# Reading a minibinder interface on an acyl-CoA dehydrogenase domain

The binder covers a mostly helical surface, a mix of nonpolar and charged side chains, on an acyl-CoA dehydrogenase/oxidase C-terminal domain-containing protein from Actinomycetota. Every structure and binding outcome here comes from computation, with no experimental measurement behind it.

Target: MLPADAVVGQIDQGWRQLMAGLNMERLILASLMLGTAQRAFDDVVDYVKNRRQFRRPIGSFQVIRHRLADLATEIECARLLVYDTAAQVDRSPDTMLPRESSMAKLKATETARRVTLDAMQMMGGYGYATEFDMERLVRSSVVSTVYGGTSEIQREIIAKTYGLSDQLR

Starting binder: DFFDEFEFDFDGTFAGLVADLYDFYQELARLLSDDDDSEELLRRARAFIRRKVQKFLENLARRRSQ

Modelled complex:
């Protein structure tokens, strides 16, 4: 069972009623996915510092450290979106934030998916036979693109806030 | 155990809840890497998160009714 699915996919009627009319469900899921992304990132950073090929840690190769720099940047972008949107909820708790909450959920879940898949790839090869871990995180991240409205649904919500839909002529 | 000892640094704001949930899940993901019985851990995590979120929402609703 995947972490996001365990929390969101088993929500009962009382939970949904409490969260109705608020932006919180998307942001709660996003915060959980950020935690997953950060864990996967920290694990792969530690891995590449210690795994050696060609007589040096693989983290010393430019292609590896540049990929990790990109992933770190994606995590920070997702974190800033989630936290800024949560701050907006605190300032105006009755305000609907469809653009902001959908952007935060979309970015956090897609970032978690990318980070976990890239981490698993970098830890593959000779390190793949370990006790992981990363496979469980990958499954969690893939499920998160489904629960709380799919990533495609988030994209449609965002587009609608800019006046973009099938009805545009 | 982990759930009893994990403290939310909850300040009554939603931003604070989000930060605590991020910290909680980061550590939960670490435990899932090390534990053979992940299904029971996930069940406990769901109940824990639900209690914290429900408490926050109840406090928010109480403040709105005043």
């Amino acid at each position: 069972m995947l972490p996001a699915d365990a929390v969101v996919g088993q929500i009962d009627q009382g939970w949904r009623q409490l969260m109705a009319g608020l932006n919180m469900e998307r942001l709660i899921l996003a915060s959980l996915m950020l935690g997953t992304a950060q864990r996967a990132f920290d694990d792969v950073v530690d891995y590449v510092k210690n795994r050696r090929q060609f007589r040096r840690p693989i983290g010393s190769f430019q292609v590896i450290r540049h990929r990790l720099a990109d992933l770190a940047t994606e995590i920070e972008c997702a974190r800033l979106l989630v936290y800024d949107t949560a701050a907006q909820v605190d300032r105006s708790p009755d305000t609907m934030l469809p653009r902001e909450s959908s952007m935060a959920k979309l970015k956090a879940t897609e970032t978690a998916r990318r980070v976990t898949l890239d981490a698993m790839q970098m830890m593959g090869g000779y390190g793949y036979a370990t006790e992981f871990d990363m496979e469980r995180l990958v499954r969690s991240s893939v499920v998160s693109t489904v629960y709380g409205g799919t990533s495609e649904i988030q994209r449609e919500i965002i587009a609608k806030t800019y006046g973009l839909s099938d009805q545009l002529r | 155990d982990f759930f009893d000892e994990f403290e939310f640094d909850f300040d009554g704001t939603f931003a604070g809840l989000v930060a605590d949930l991020y910290d909680f899940y980061q550590e939960l993901a670490r435990l899932l890497s090390d534990d053979d019985d992940s299904e029971e851990l996930l069940r406990r995590a769901r109940a824990f998160i639900r209690r914290k979120v429900q408490k926050f929402l109840e406090n928010l609703a109480r403040r709105r009714s005043q």

The binder has 66 residues and two helices. Substitutions are always in the binder, and target residues are marked as such. Each mutant is made from and compared with the incumbent, the best design so far, and is carried forward only if it improves on it.

## F to M at position 14, D to P at 34, S to L at 38, F to L at 56

Q: How does exchanging two aromatic rings, alongside two other substitutions, play out?

A: It is a predicted loss. M14, in the first helix, keeps most of the ring's partners but loses target I28, while L56 still meets target M24. P34 and L38 find new contacts, but the binder shifts and its Y22 loses a hydrogen bond to target Q38.

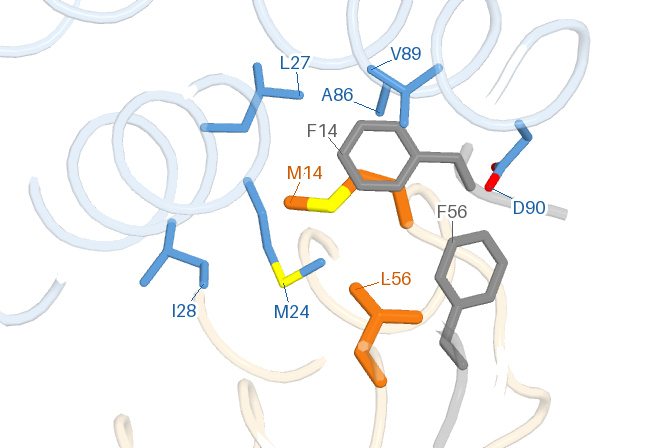
F to M at position 14 and F to L at 56 near target M24, I28 and V89, with old side chains gray, new ones orange and target residues blue. Throughout, dashed lines are the polar contacts of just the one model drawn; the discussion ignores those that don't recur across predictions.

## A to R at position 15, Y to F at 22

Q: What follows from these two first-helix substitutions?

A: The mutant is a better predicted binder and becomes the incumbent. R15 extends beyond target A86 to Y83 and A87. F22 gives up the hydrogen bond to target Q38 but stays against L34, G35 and Q38 and adds R79. Broader packing may outweigh the lost bond.

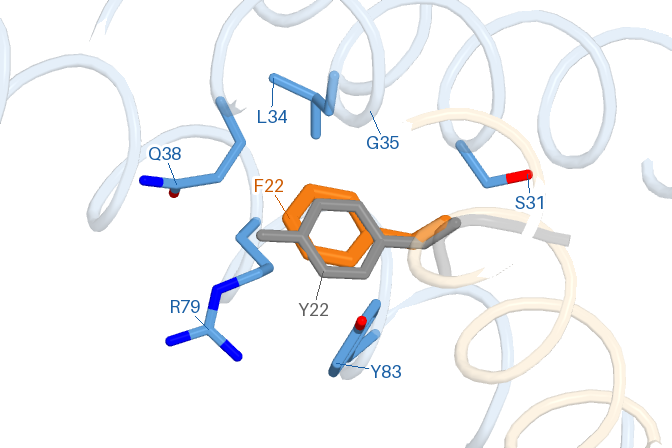
Y to F at position 22, with target L34, G35, Q38 and R79.

## F to L at position 14, Q to D at 26

Q: How do two smaller side chains fare in the first helix?

A: They bring a predicted loss. L14 no longer reaches target L27 and I28. D26 forms a salt bridge with target R39, but puts negative charge beside target D42, which glutamine had hydrogen-bonded.

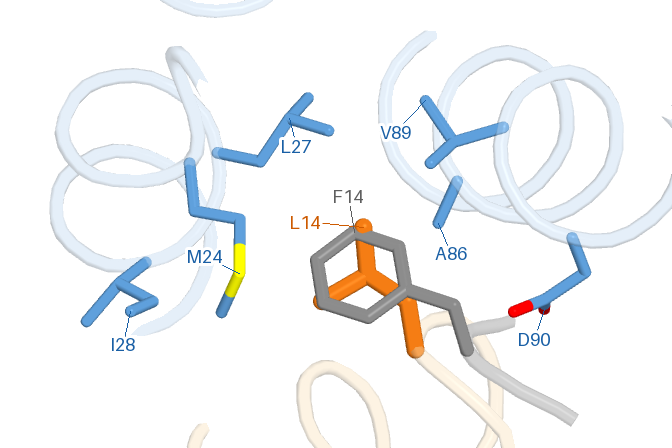
F to L at position 14, with target M24, L27, I28 and V89.

## Q to D at position 26, F to Y at 56

Q: What if the same aspartate accompanies a second-helix tyrosine?

A: Predicted binding is about unchanged, and the incumbent stays. D26 makes the same electrostatic trade, and Y56 leaves target M24. This suggests that L14 was the costlier part of the previous mutant.

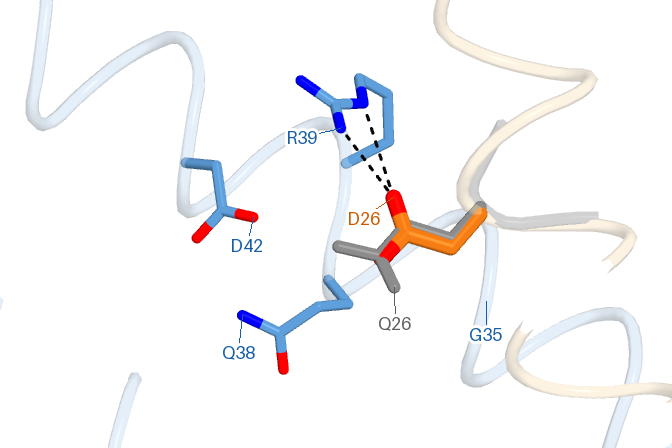
Q to D at position 26, with target R39 and D42.

## L to R at position 21, R to M at 46, I to T at 49, L to F at 57

Q: What happens when contact residues change in both helices?

A: A large predicted loss follows, and the binder cannot be placed reliably. L21 had rested against target I28 and L32, and I49 against L32. Charge and polarity plausibly suit that greasy patch badly, though no substitution is isolated.

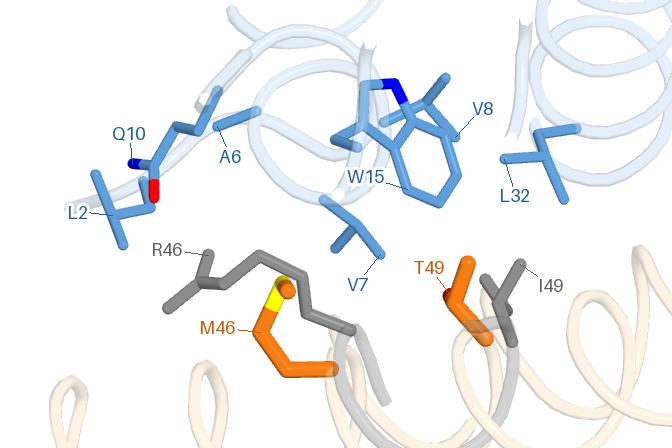
R to M at position 46 and I to T at 49, overlaid on the earlier pose, with target Q10, W15 and L32.

## D to N at position 9, R to Q at 30, S to Q at 33, R to E at 50

Q: What does rearranging the polar residues do?

A: It yields a predicted gain and a new incumbent. Q30 replaces a positive charge near target R39 with a hydrogen bond, and Q33 bonds to target D43 and touches L137. These may outweigh the salt bridge to target D12 lost at position 50. N9, in a loop, makes no lasting contact.

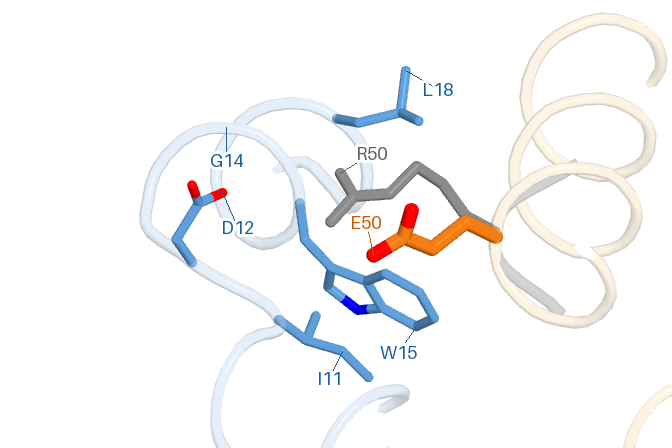
R to E at position 50, with target D12 and W15.

## F to H at position 14, R to A at 15

Q: How do a polar ring and a small neighbour fare at the start of the first helix?

A: The mutant is a much poorer predicted binder. H14 adds a hydrogen bond to target D90 but loses L27 and I28. A15 keeps only its backbone bond to target D90. The extra bond apparently cannot repay the lost packing.

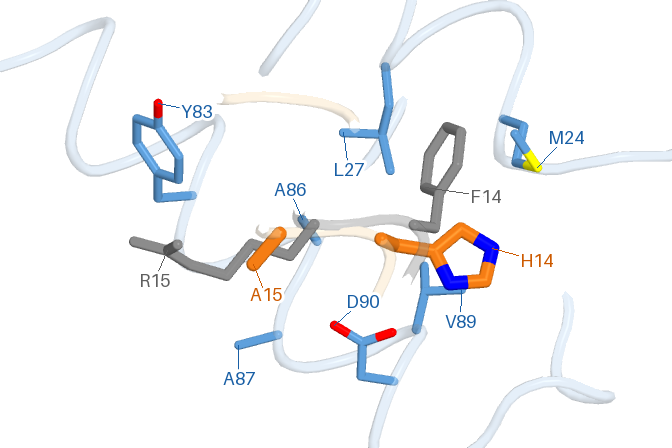
F to H at position 14 and R to A at 15, with target L27, Y83, A86 and D90.

## A to L at position 19, R to Y at 46, L to F at 57

Q: What comes of bulkier or aromatic residues across both helices?

A: The predicted loss is large. L19 still meets target Y83, Y46 moves to target V8 and I11, and F57 reaches target M19, L22 and M24. Meanwhile binder R15, F22 and F56 each lose a partner. Crowding is possible, but the contacts do not settle the cause.

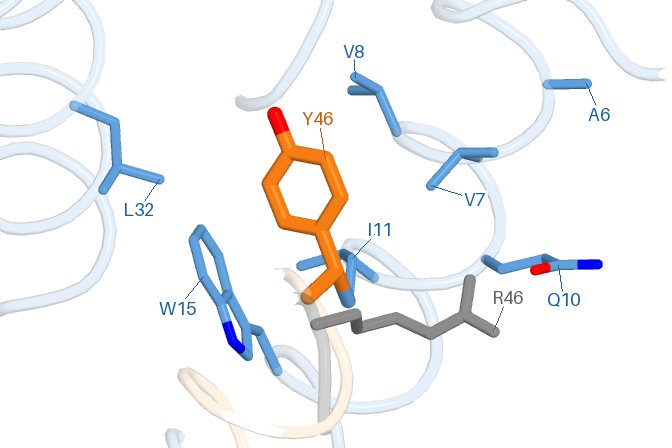
R to Y at position 46, with target V7, V8, Q10 and I11.

## F to V at position 14, E to A at 50, L to A at 57, L to V at 60

Q: What does trimming four side chains do?

A: It makes a far poorer predicted binder. V14 falls short of target L27 and I28, A50 leaves target W15, and V60 has no lasting partner. The binder shifts, perhaps because too little nonpolar bulk remains.

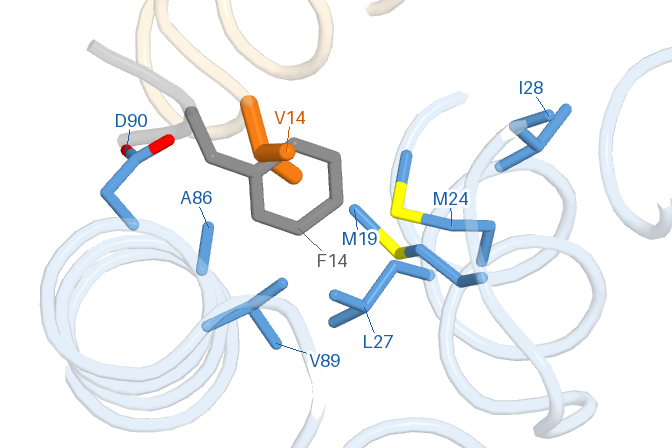
F to V at position 14, with target M24, L27, I28 and V89.

## F to E at position 14, L to S at 32, L to E at 57, L to Y at 60

Q: How does the interface respond to more polar residues in both helices?

A: With a large predicted loss, and no dependable binding mode. E14 would put a charge among nonpolar residues and near target D90, and E57 replaces a leucine that met target L18. Either could be costly.

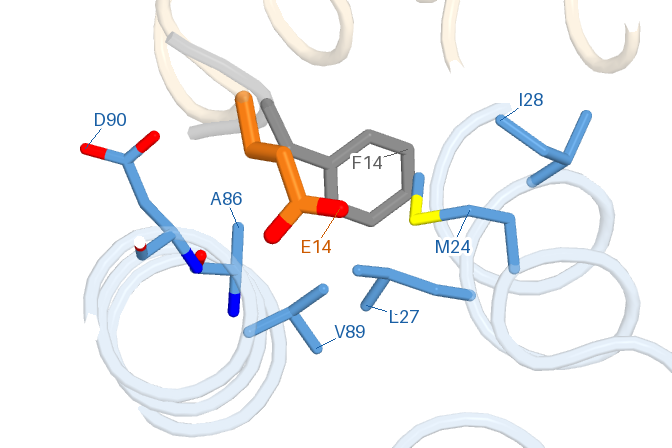
F to E at position 14, with target M24, I28, V89 and D90.

## F to L at position 14, V to M at 18, Y to A at 25

Q: What happens when bulk is redistributed along the first helix?

A: The result is a predicted gain, and this mutant becomes the incumbent. L14 again gives up target L27 and I28, but M18 now covers both, along with S31, V82 and Y83. That may explain why leucine is acceptable here. A25 sits against target L32 and G35. The binder shifts, its E39 pairs with target R136, and its hydrogen bonds to target D42 and D43 disappear.

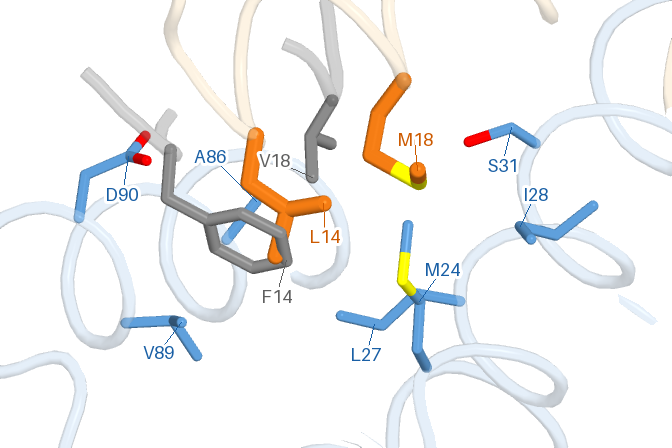
F to L at position 14 and V to M at 18, with target L27, I28, S31 and A86.

## M to S at position 18, L to Y at 21, Q to R at 33

Q: How does this reshaping of the first helix fare?

A: It is a much poorer predicted binder, with no trustworthy placement. Serine cannot span methionine's nonpolar contacts, and tyrosine may be too large beside target I28 and L32. R33 replaces a glutamine that touched target Y128, with unknown effect.

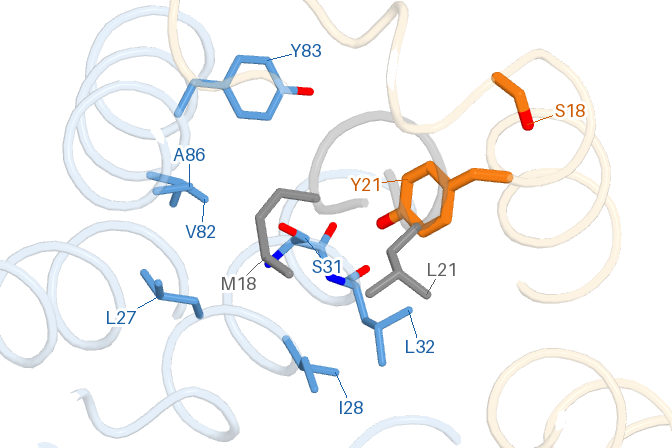
L to Y at position 21 and M to S at 18, overlaid on the earlier pose, with target L27, I28, L32 and V82.

## R to F at position 15, F to Q at 22, A to E at 25

Q: What if the first helix gains a ring at one site and loses one at another?

A: The predicted loss is large. F15 keeps arginine's contacts. Q22 and E25 hydrogen-bond to target Y83 and T36 respectively, but Q22 loses target G35, Q38 and R79. The binder shifts and the bridge to target R136 breaks. New polar bonds seem a poor exchange for the ring at 22.

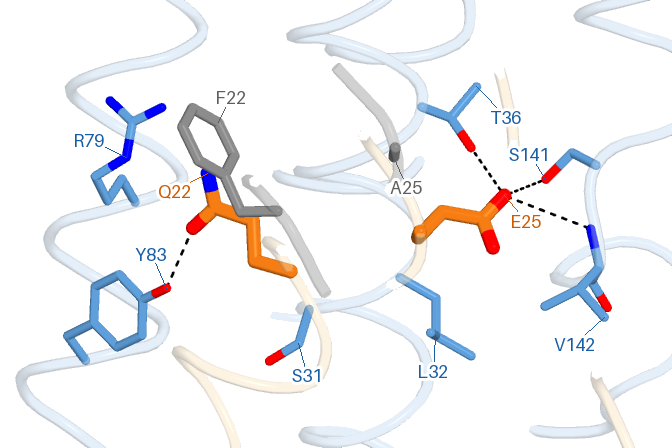
F to Q at position 22 and A to E at 25, with target L32, T36, R79 and Y83.

## R to K at position 15, A to H at 25, L to I at 57, A to E at 61

Q: What do two conservative substitutions and two replaced alanines produce?

A: A predicted loss. K15 and I57 keep their partners, and H25 hydrogen-bonds to target L32 and T36. However, E61 sits near the like charge of target D12, and the shifted binder loses target Y128, R136 and L137.

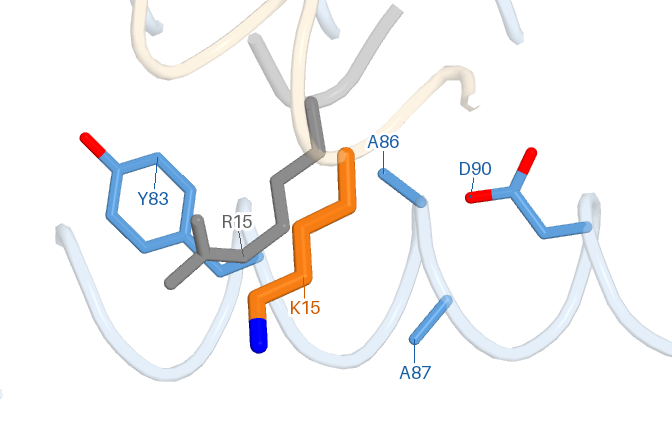
R to K at position 15, with target Y83 and D90.

## M to V at position 18, A to L at 29, Q to R at 30, Q to S at 33

Q: How do three starting residues fare on returning with a new leucine?

A: This mutant is a poorer predicted binder. V18 loses target I28, R30 again faces the positive charge of target R39, and S33 leaves target Y128. L29 adds target T130, E131 and M134, apparently without compensating.

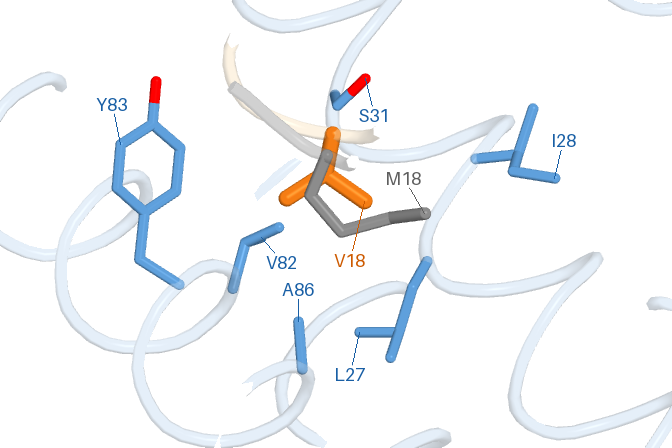
M to V at position 18, with target L27, I28, S31 and V82.

## T to I at position 13, L to V at 21

Q: What do two branched nonpolar replacements do?

A: They cause a large predicted loss and leave the binder's placement uncertain. T13, in the loop, had touched target D90. Valine is shorter than leucine and less suited to helices, so it may serve target I28 and L32 poorly, but I13 could share the blame.

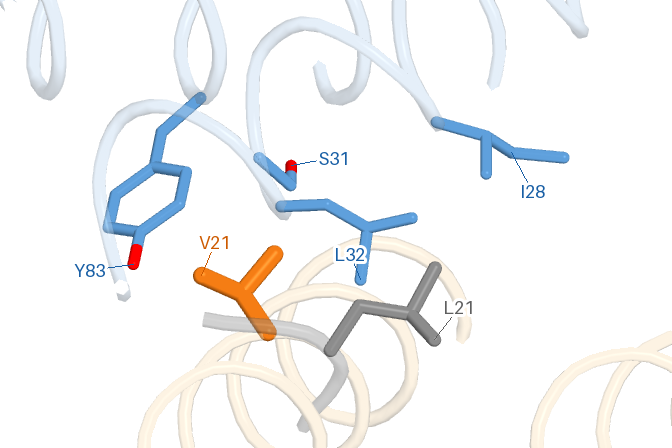
L to V at position 21, overlaid on the earlier pose, with target I28 and L32.

## R to Q at position 43, F to Y at 56

Q: How much do these second-helix substitutions matter?

A: Predicted binding is essentially level, so the incumbent remains. Position 43 has no lasting partner either way, and Y56 keeps the contact with target M24.

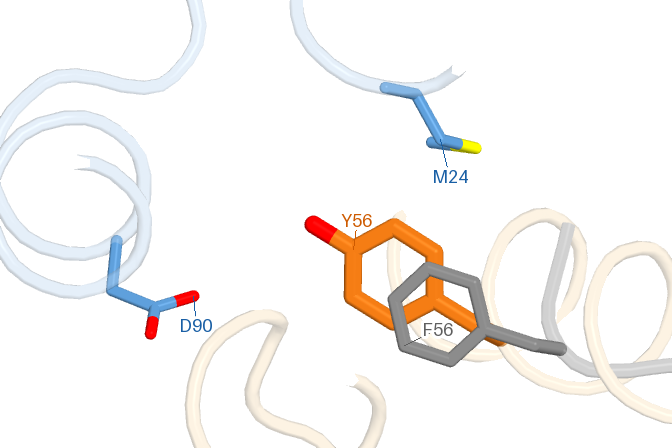
F to Y at position 56, with target M24 and D90.

## M to W at position 18, Q to N at 26, Q to E at 30, I to Y at 49

Q: What follows from two large aromatics and two polar exchanges?

A: A far poorer predicted binder, with no reliable fit to the target. W18 may overfill the space near target L27 and V82, and Y49 may crowd target L32. Any attraction between E30 and target R39 cannot be judged.

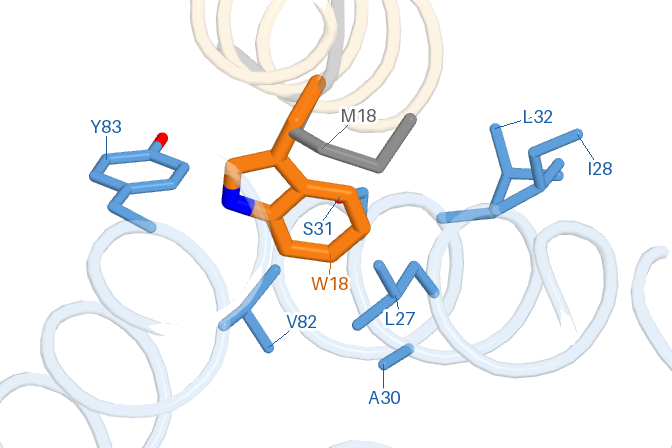
M to W at position 18, overlaid on the earlier pose, with target L27, I28, V82 and Y83.

## R to G at position 15, S to A at 38, L to I at 42

Q: What happens when position 15 loses its side chain and the second helix changes modestly?

A: There is no clear predicted gain or loss, and the incumbent holds. G15 loses target Y83 but keeps its backbone bond to D90, so arginine appears dispensable here. A38 makes no lasting contact, I42 touches target R136 and L137, and binder E27 pairs with target R39.

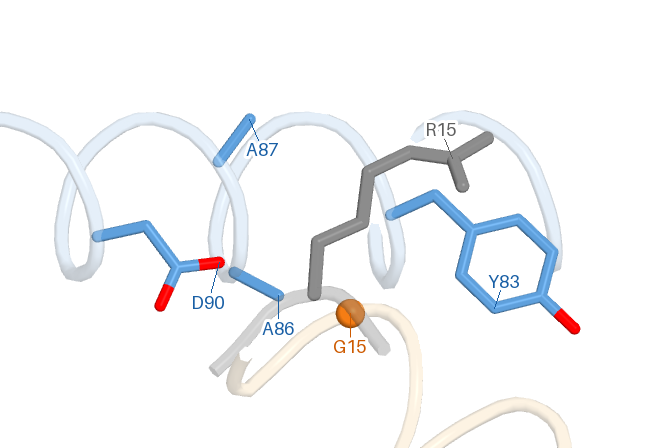
R to G at position 15, with target Y83 and D90.

## The overall best design

The best design comes from F to L at position 14, V to M at 18 and Y to A at 25. It also inherits R15, F22, N9, Q30, Q33 and E50. It is a far better predicted binder than the start, and its interface is modelled with confidence.

Final binder: DFFDEFEFNFDGTLRGLMADLFDFAQELAQLLQDDDDSEELLRRARAFIERKVQKFLENLARRRSQ

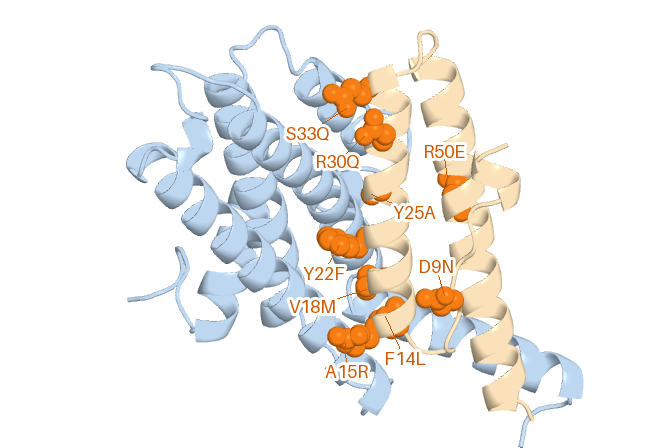
The whole final complex, with the target pale blue, the binder pale orange and side chains that differ from the start as orange spheres.

## What this target wants

The predictions favor a nonpolar stripe along the binder's first helix, though grouped substitutions make each position's role an inference. Positions 14 and 18 should together cover target M24, L27, I28, A86 and V89, and leucine with methionine does so in the best design. Leucine at 21 meets target I28 and L32, phenylalanine at 22 lies over target L34 and G35, and alanine suits 25.

Around this stripe, the predictions favor backbone bonds from binder positions 14 and 15 to target D90 and neutral glutamine at 30 beside target R39. The second helix adds nonpolar contacts through L42, I49, F56 and L57, and salt bridges from its E39 and R64 to target R136 and D94. Positions 15 and 43 seem tolerant, and 56 accepts either phenylalanine or tyrosine.

The predictions argue against polar residues at 14, very small or very bulky ones at 18, replacing leucine at 21, giving up the ring at 22, and positive charge at 30.